# A nanobody against cyanobacterial translation initiation factor IF-2

Target, IF-2 from Cyanobacteriota (possibly a single domain): MGFANLSIAEVAADYDTSVTEVFQICDRLGIPYKNPQTRLALEDAKAIISEIMAHRPDSGTNHQEDLFSENQNSAS

Starting nanobody: EVQLQASGGGLVQAGGSLRLSCAASRSIFSMFLMGWYRQAPGKQRELVASIFDDGDTYYPDSVKGRFAISRDNAENTVYLQMNSLKPEDTAVYYCNTVRGRFENFWGQGTQVTVSS

Backbone model:
């Protein structure tokens, strides 16, 4: 699992997000890029991955009720 | 579910040190990524340290050299050592963890106040 020499597109693919989201993170962090093939410095890649993971929805409630949404009645 | 409890905050003078702890309710062995974030009033939450499952770490320039993250799988705890604290480090500090690649858990925050 190396972080060296990853492009923006590779980070997006490896961490299940879009290139657009990675661009937005780069903008917030002041990380320069030109296109999805821009290679990231090692420290920049680590920062971006940390932000991707922190952006994901919070899974940590112990309250059972609010989550019994119809998550898919998948009428299957 | 993983519950996280952050502690160790408090009031400290500029130049001082604090060590924050984030205790997990379950084993942290399988956690891909664990991190510390902070949020000051009126500002967005920002990353201050992260540690990956292979032990690699990241710090933004604003804290690099002053903060150190570590993890202790035997104690199910992640630590943030904060040295040379400055008033701009005043914030609520939150820890989080990612289990596998899909489950993101956040702890309750602990207040750090650095007086000038």

Residues are numbered sequentially along each chain, without an antibody numbering scheme. Every structure and effect described here came from prediction, and no binding was measured.

The site centred on the target's helical stretch from E43 to A54 and the loop after it, R56 to G60, with M1, F3 and Y15 alongside. The nanobody's CDR2 lay around target K46, CDR1 covered target M53, and CDR3 followed the loop, while framework Y37 and W106 rested against target A54. Each round made replacements in the working design, the best so far, and was judged against it.

## The helix face and the loop beyond it

In round 1, F52→E/T57→W yielded a much looser predicted binder. In CDR2, F52 had packed against target F3, I49 and K46, and the backbone of T57 had hydrogen-bonded to that lysine. The variant could not be placed with confidence. Glutamate might seem a natural partner for lysine, but it probably could not replace a ring in this largely nonpolar patch. The bulky tryptophan may also have contributed.

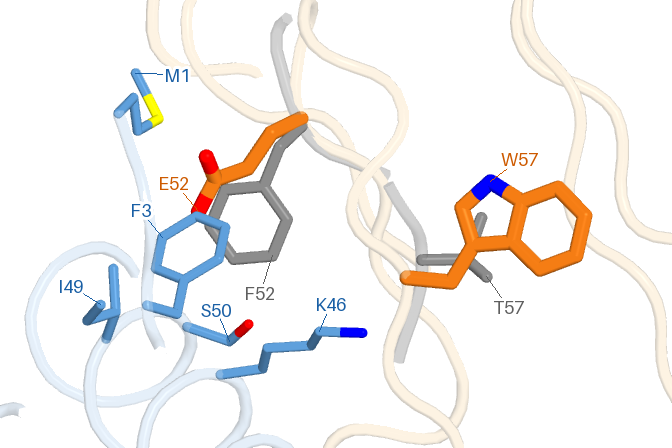
F52→E/T57→W overlaid on the earlier pose near target F3, K46 and I49, with old side chains gray, new ones orange and target residues blue. In every panel, a dashed line is a polar contact in that particular model; the text goes by what most predictions agree on, which may be fewer bonds.

Carrying L33→F/F52→Y in round 2, the nanobody was predicted to bind far worse than the working design. L33, in CDR1, had lain against target S50 and M53, beside the patch covered by F52. No reliable pose emerged. Both replacements added bulk, so crowding against the helix is a reasonable guess.

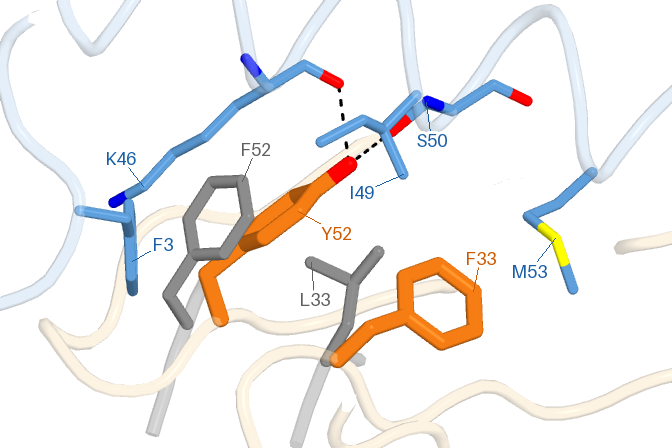
L33→F/F52→Y beside target F3, K46, I49, S50 and M53.

Round 3's T57→S/N104→L greatly hindered predicted binding. N104, in CDR3, had hydrogen-bonded to the target backbone at M53, A54 and R56, where the helix ends, and paired its own backbone with target S59. Leucine has no amide for such side-chain bonds, whereas serine keeps the backbone that T57 used. I suspect the leucine, although the docking was too uncertain to tell.

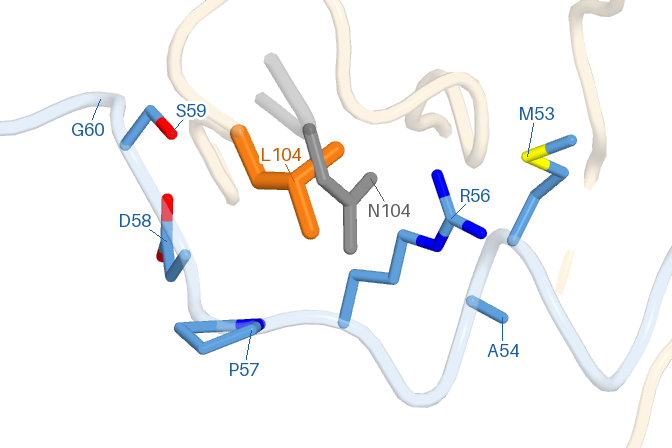
N104→L overlaid on the earlier pose along target M53, A54 and R56 to G60.

Round 4 brought F102→R/E103→Q, and predicted affinity worsened. Binder F102 had only brushed target D16, R56 and S59, and E103 had grazed S59. The variant had no dependable pose, and such faint contacts do not explain why.

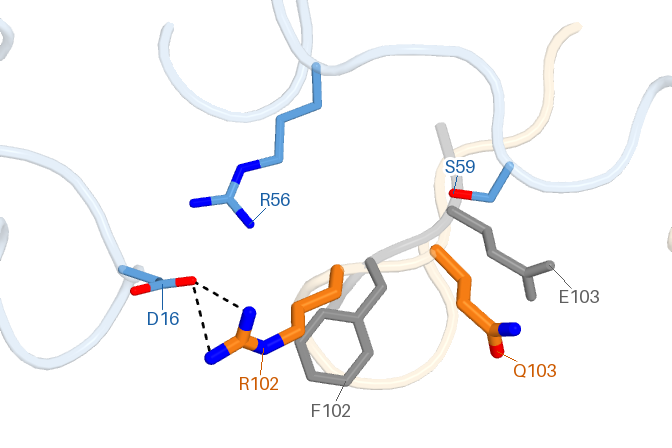
F102→R/E103→Q near target D16, R56 and S59.

With L33→I/D53→N in round 5, the nanobody was expected to grip the target far worse, and its position became uncertain. D53, in CDR2, had made no lasting contact. Isoleucine branches nearer the backbone than leucine and may have fitted poorly against target S50 and M53, but an indirect effect of removing the aspartate's charge is also possible.

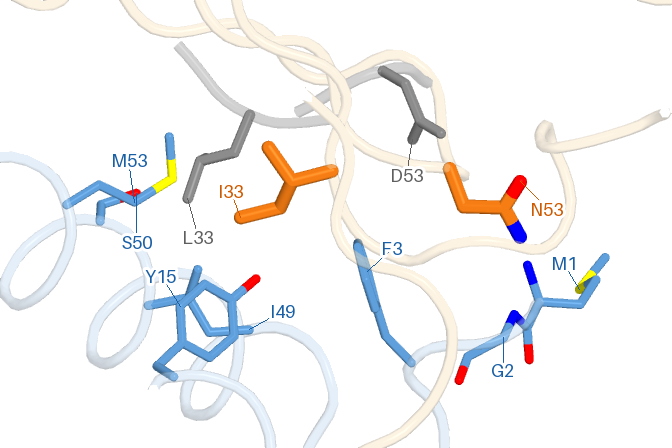
L33→I/D53→N with target F3, Y15, I49, S50 and M53.

In round 6, F32→I/D53→L gave a much looser binder in the prediction, with no credible docking. The CDR1 ring of F32 had packed against target M1, Y15 and M53. Isoleucine is also hydrophobic, but may lack the reach and flat face to span them. Binder D53 had now changed in two poor variants, so its part remained open.

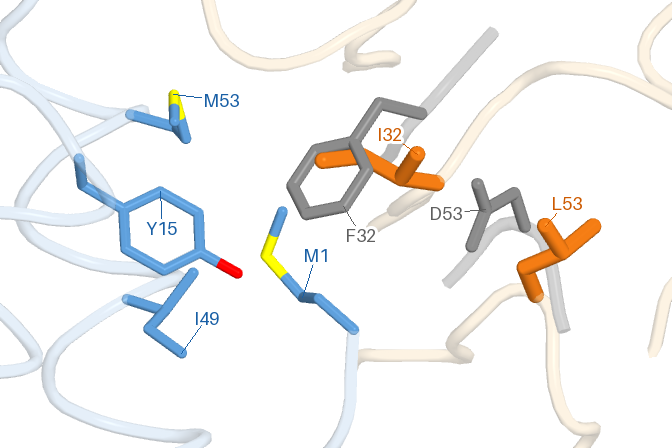
F32→I/D53→L among target M1, Y15, I49 and M53.

Carrying Y58→K/N104→D, the round 7 variant was modelled as binding far worse and found no settled pose. Y58, in CDR2, had covered target E43, K46 and A47; a lysine there might reach the glutamate but would also approach K46. Aspartate has asparagine's shape without its hydrogen-bond donor, probably a poor match for the backbone carbonyls at a helix end.

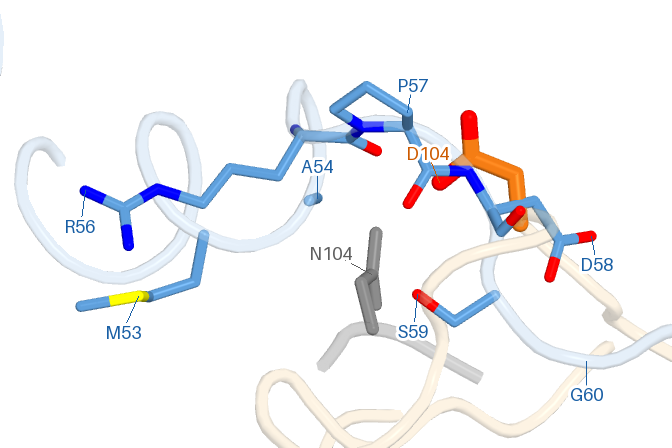
N104→D overlaid on the earlier pose beside target M53, A54, R56 and S59.

## The edges of the site in CDR2 and CDR3

In round 8, D56→L/T57→Y was roughly neutral for predicted binding. Binder D56 had packed against target F3 and K46 and formed a salt bridge with the lysine; leucine kept only the packing on K46. Y57 lost the backbone hydrogen bond and made no stable contact. The pose shifted, and binder Y58 came away from target E43. Those polar links therefore seemed dispensable, at least in this combination. The working design stayed as it was.

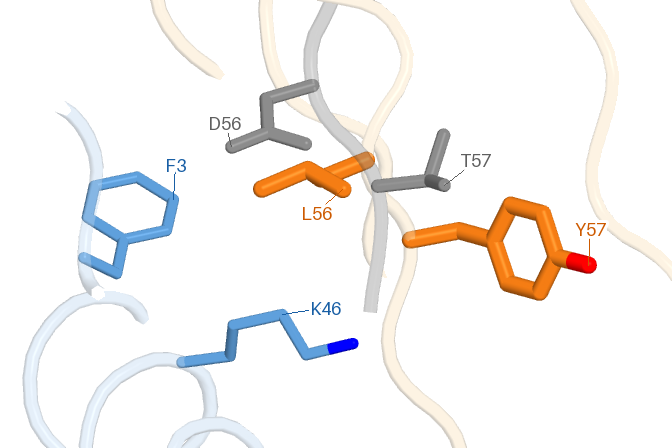
D56→L/T57→Y next to target F3 and K46.

Round 9 introduced G100→S/F102→R, and predicted affinity held about level. Serine, like the glycine before it in CDR3, made no persistent contact. R102 hydrogen-bonded to the backbone of target D14 and, through its own backbone, to target R56, but binder F32 lost its packing on target M53. Gain and loss may have cancelled, and the pair was not kept. Arginine at 102 was tolerable here, so it alone was unlikely to explain round 4.

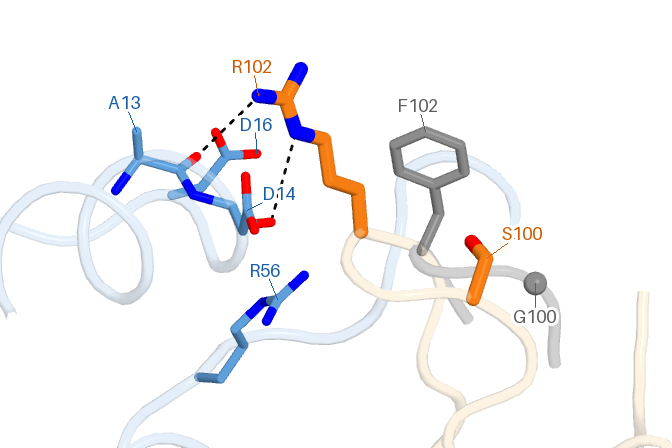
G100→S/F102→R near target A13, D14, D16 and R56.

With S50→H/F105→Y in round 10, the computed grip was worse and the pose unresolved. The nanobody's S50, in CDR2, had hydrogen-bonded to the target's own S50, while F105 in CDR3 had packed against target S59 and G60. Histidine may have been too large for a gap bridged by two serines, though the tyrosine's added hydroxyl could also have mattered.

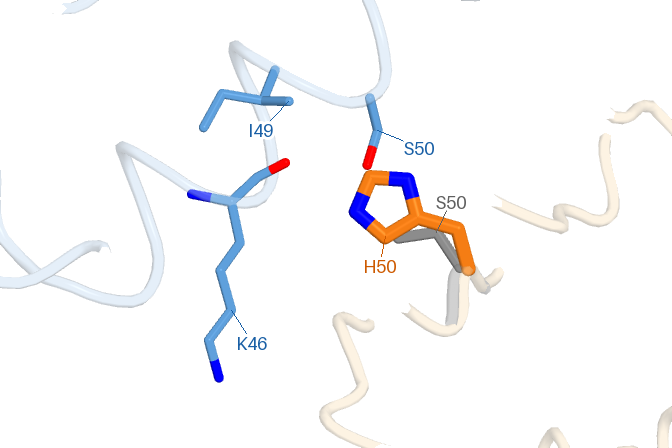
S50→H overlaid on the earlier pose facing target K46, I49 and S50.

In round 11, G100→E/F102→Y yielded a tighter predicted binder, which became the working design. E100 had no regular partner on the target, Y102 only grazed target R56, and binder D56 lost its packing against target K46. These contacts do not account for the gain. Replacing a flexible glycine might have steadied CDR3, but serine there had brought no benefit in round 9, and neither replacement was tested alone.

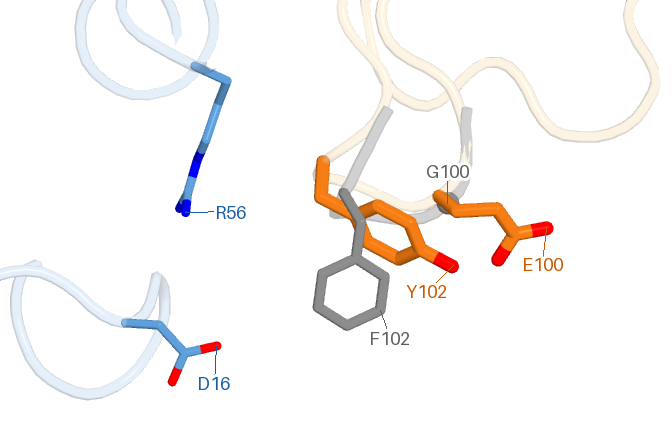
G100→E/F102→Y near target D16 and R56.

## Contacts along the helix and its exit

Carrying S50→E/F52→L in round 12, the nanobody was predicted to bind worse than the new working design, and it docked differently. E50 gave up the bond to target S50, instead packing against target S18 and V19 and hydrogen-bonding to T20 and the backbone of V19 and T20. L52 left target F3, K46 and I49 for V19. I infer that the pair no longer suited the helix face, and that the new hydrogen bonds did not make up for leaving it.

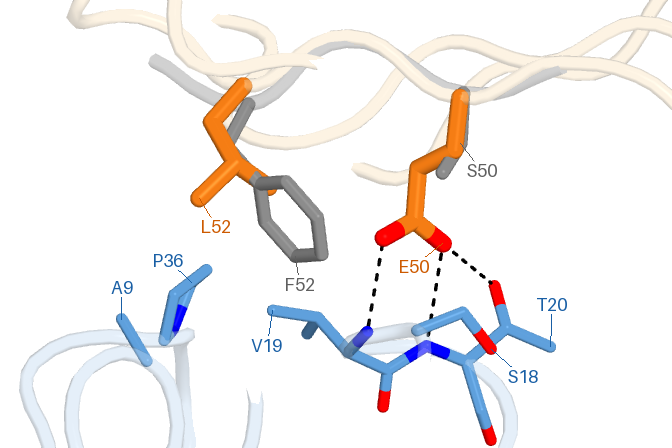
S50→E/F52→L near target S18, V19 and T20, with the earlier binder overlaid on the variant's pose.

In round 13, Y58→T/R101→L severely hindered modelled binding, leaving no trustworthy pose. In the working design, CDR3's R101 hydrogen-bonded to the backbone of target D14 and packed against Y15. Leucine could not make that side-chain bond, and threonine was probably too short to cover target E43, K46 and A47 as Y58 had. Either loss could have mattered.

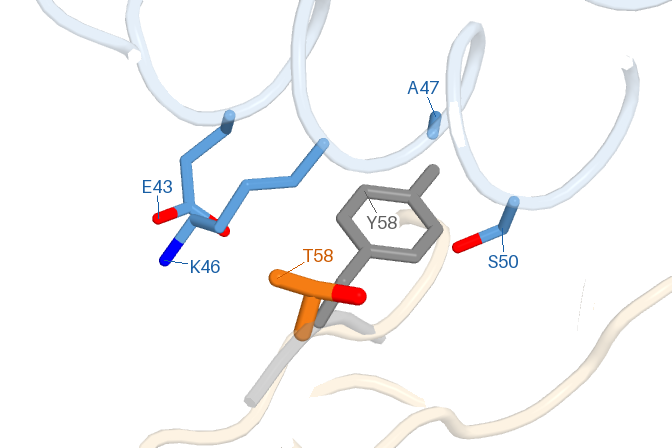
Y58→T overlaid on the earlier pose by target E43, K46, A47 and S50.

Round 14 tried E103→S/N104→F, and predicted affinity fell sharply. Binder E103 had scarcely met target S59, whereas N104 still bonded to the backbone of target M53, R56 and S59. The variant could not be docked convincingly. Phenylalanine, like leucine and aspartate before it, has no side-chain donor, which again pointed to the asparagine's amide.

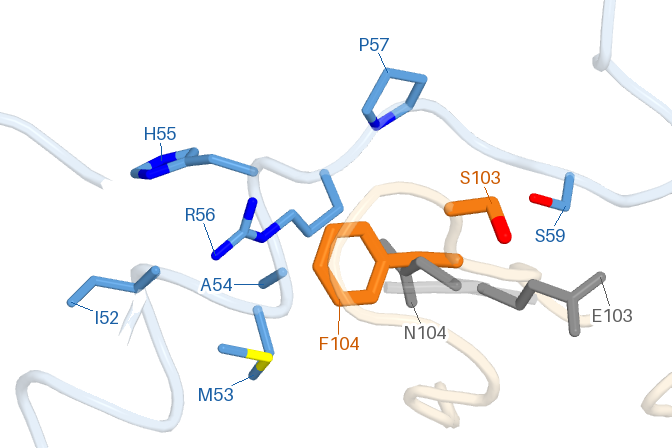
E103→S/N104→F overlaid on the earlier pose near target M53, A54, R56 and S59.

## CDR3 and the hydrophobic patch

With R99→D/E103→R in round 15, the nanobody was predicted to grip far better, and both replacements were carried forward. Position 99 made no sustained contact before or after, and R103 only skimmed target S59, as the glutamate had. The difference lay in their neighbours: binder Y102 now packed against target Y15 and M53 and made a backbone hydrogen bond to R56, while binder R101 came off Y15. The two charge reversals may have reshaped CDR3 so that the tyrosine could settle onto that patch, though their separate shares are unknown.

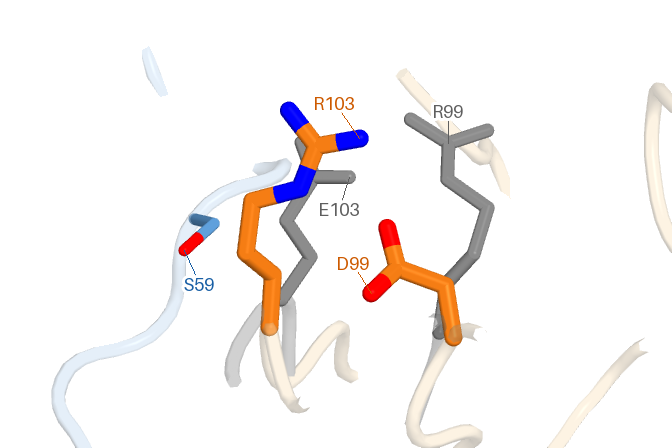
R99→D/E103→R with target S59.

In round 16, L33→E/F105→W produced a far looser predicted binder with no well-defined pose. Glutamate would put a charge where leucine had lain against target S50 and M53, probably at a high cost in shedding water. Tryptophan may also have been too broad for the place F105 held against target S59 and G60.

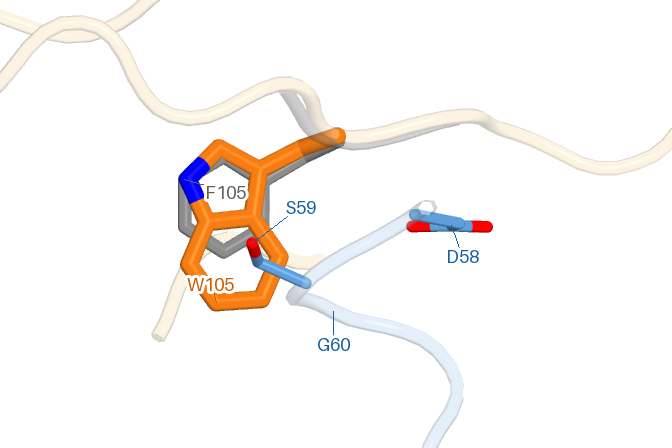
F105→W overlaid on the earlier pose beside target D58, S59 and G60.

Carrying L33→Y/F52→Q in round 17, the nanobody was expected to bind much worse, and its placement was unreliable. Tyrosine enlarged the side chain facing target S50 and M53, while glutamine removed the ring from target F3, K46 and I49. Both brought polar groups to a surface that seemed to prefer closely fitted hydrocarbon.

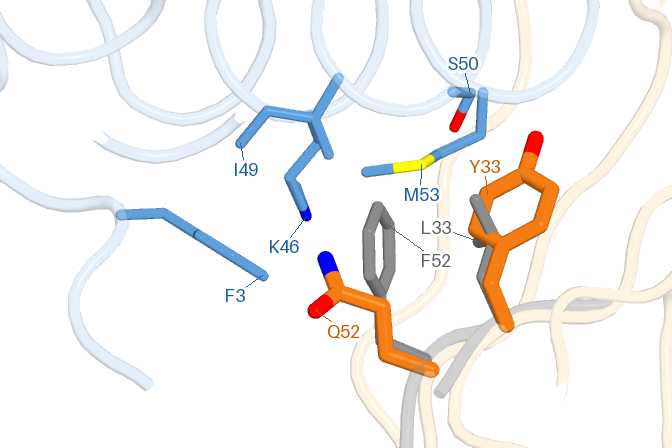
L33→Y/F52→Q overlaid on the earlier pose near target F3, K46, I49, S50 and M53.

In round 18, F32→E/F52→S strongly hindered predicted binding. Binder F32 had by now packed against target Y15, I49 and M53, sharing I49 with F52. No convincing pose remained, most likely because a charged residue and a small polar one could not cover the patch that the two rings had.

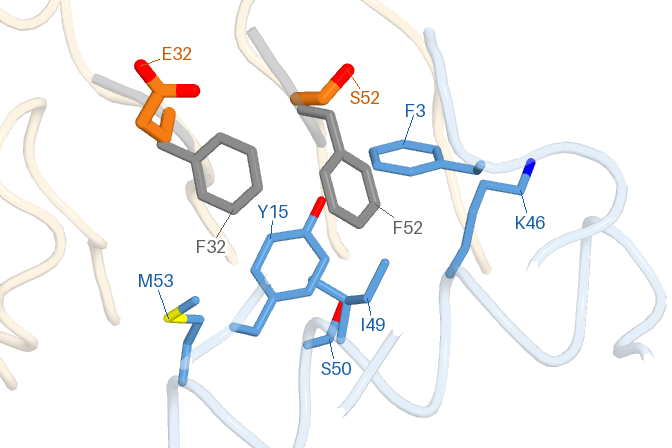
F32→E/F52→S overlaid on the earlier pose near target F3, Y15, K46, I49 and M53.

## The complex and what the target wants

The best design came from round 15 and carried R99→D/G100→E/F102→Y/E103→R, all in CDR3. It was predicted to bind far better than the starting nanobody, although its interface was modelled with only moderate confidence.

Its sequence: EVQLQASGGGLVQAGGSLRLSCAASRSIFSMFLMGWYRQAPGKQRELVASIFDDGDTYYPDSVKGRFAISRDNAENTVYLQMNSLKPEDTAVYYCNTVDERYRNFWGQGTQVTVSS

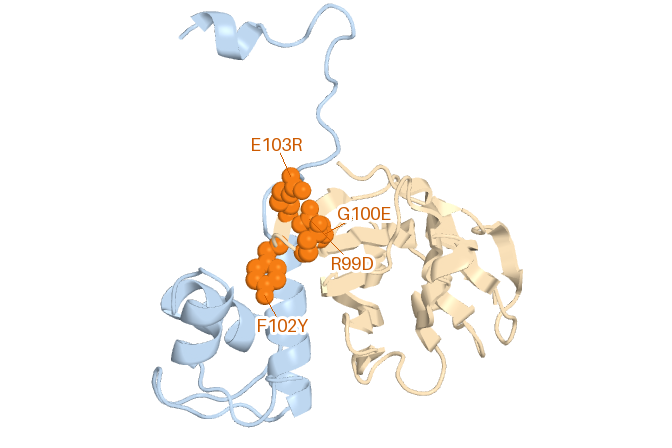
The whole final complex, with the target pale blue, the nanobody pale orange and side chains that differ from the start as orange spheres.

The predictions favor a close-fitting hydrophobic cover for target F3, Y15, I49 and M53, supplied by binder F32, L33, F52, V98 and Y102. Along the helix, they favor a small hydroxyl at binder 50 opposite target S50 and an aromatic Y58 over target E43 and A47, with framework Y37, L47 and W106 in support. At the helix exit, they favor asparagine at binder 104 to bond to the target backbone, and phenylalanine at 105 against target S59 and G60. The salt bridge from binder D56 to target K46 appeared negotiable.

Every variant that altered binder 32, 33, 50, 52, 58, 104 or 105 fared worse, even with conservative replacements. Since replacements always came in pairs, that is a pattern rather than proof for any one position. The predictions argue against adding charge or bulk at those positions, removing their rings, or losing the amide at 104. They favor keeping that core and varying the CDR3 residues that made little direct contact, where the combination of D99, E100, Y102 and R103 did best.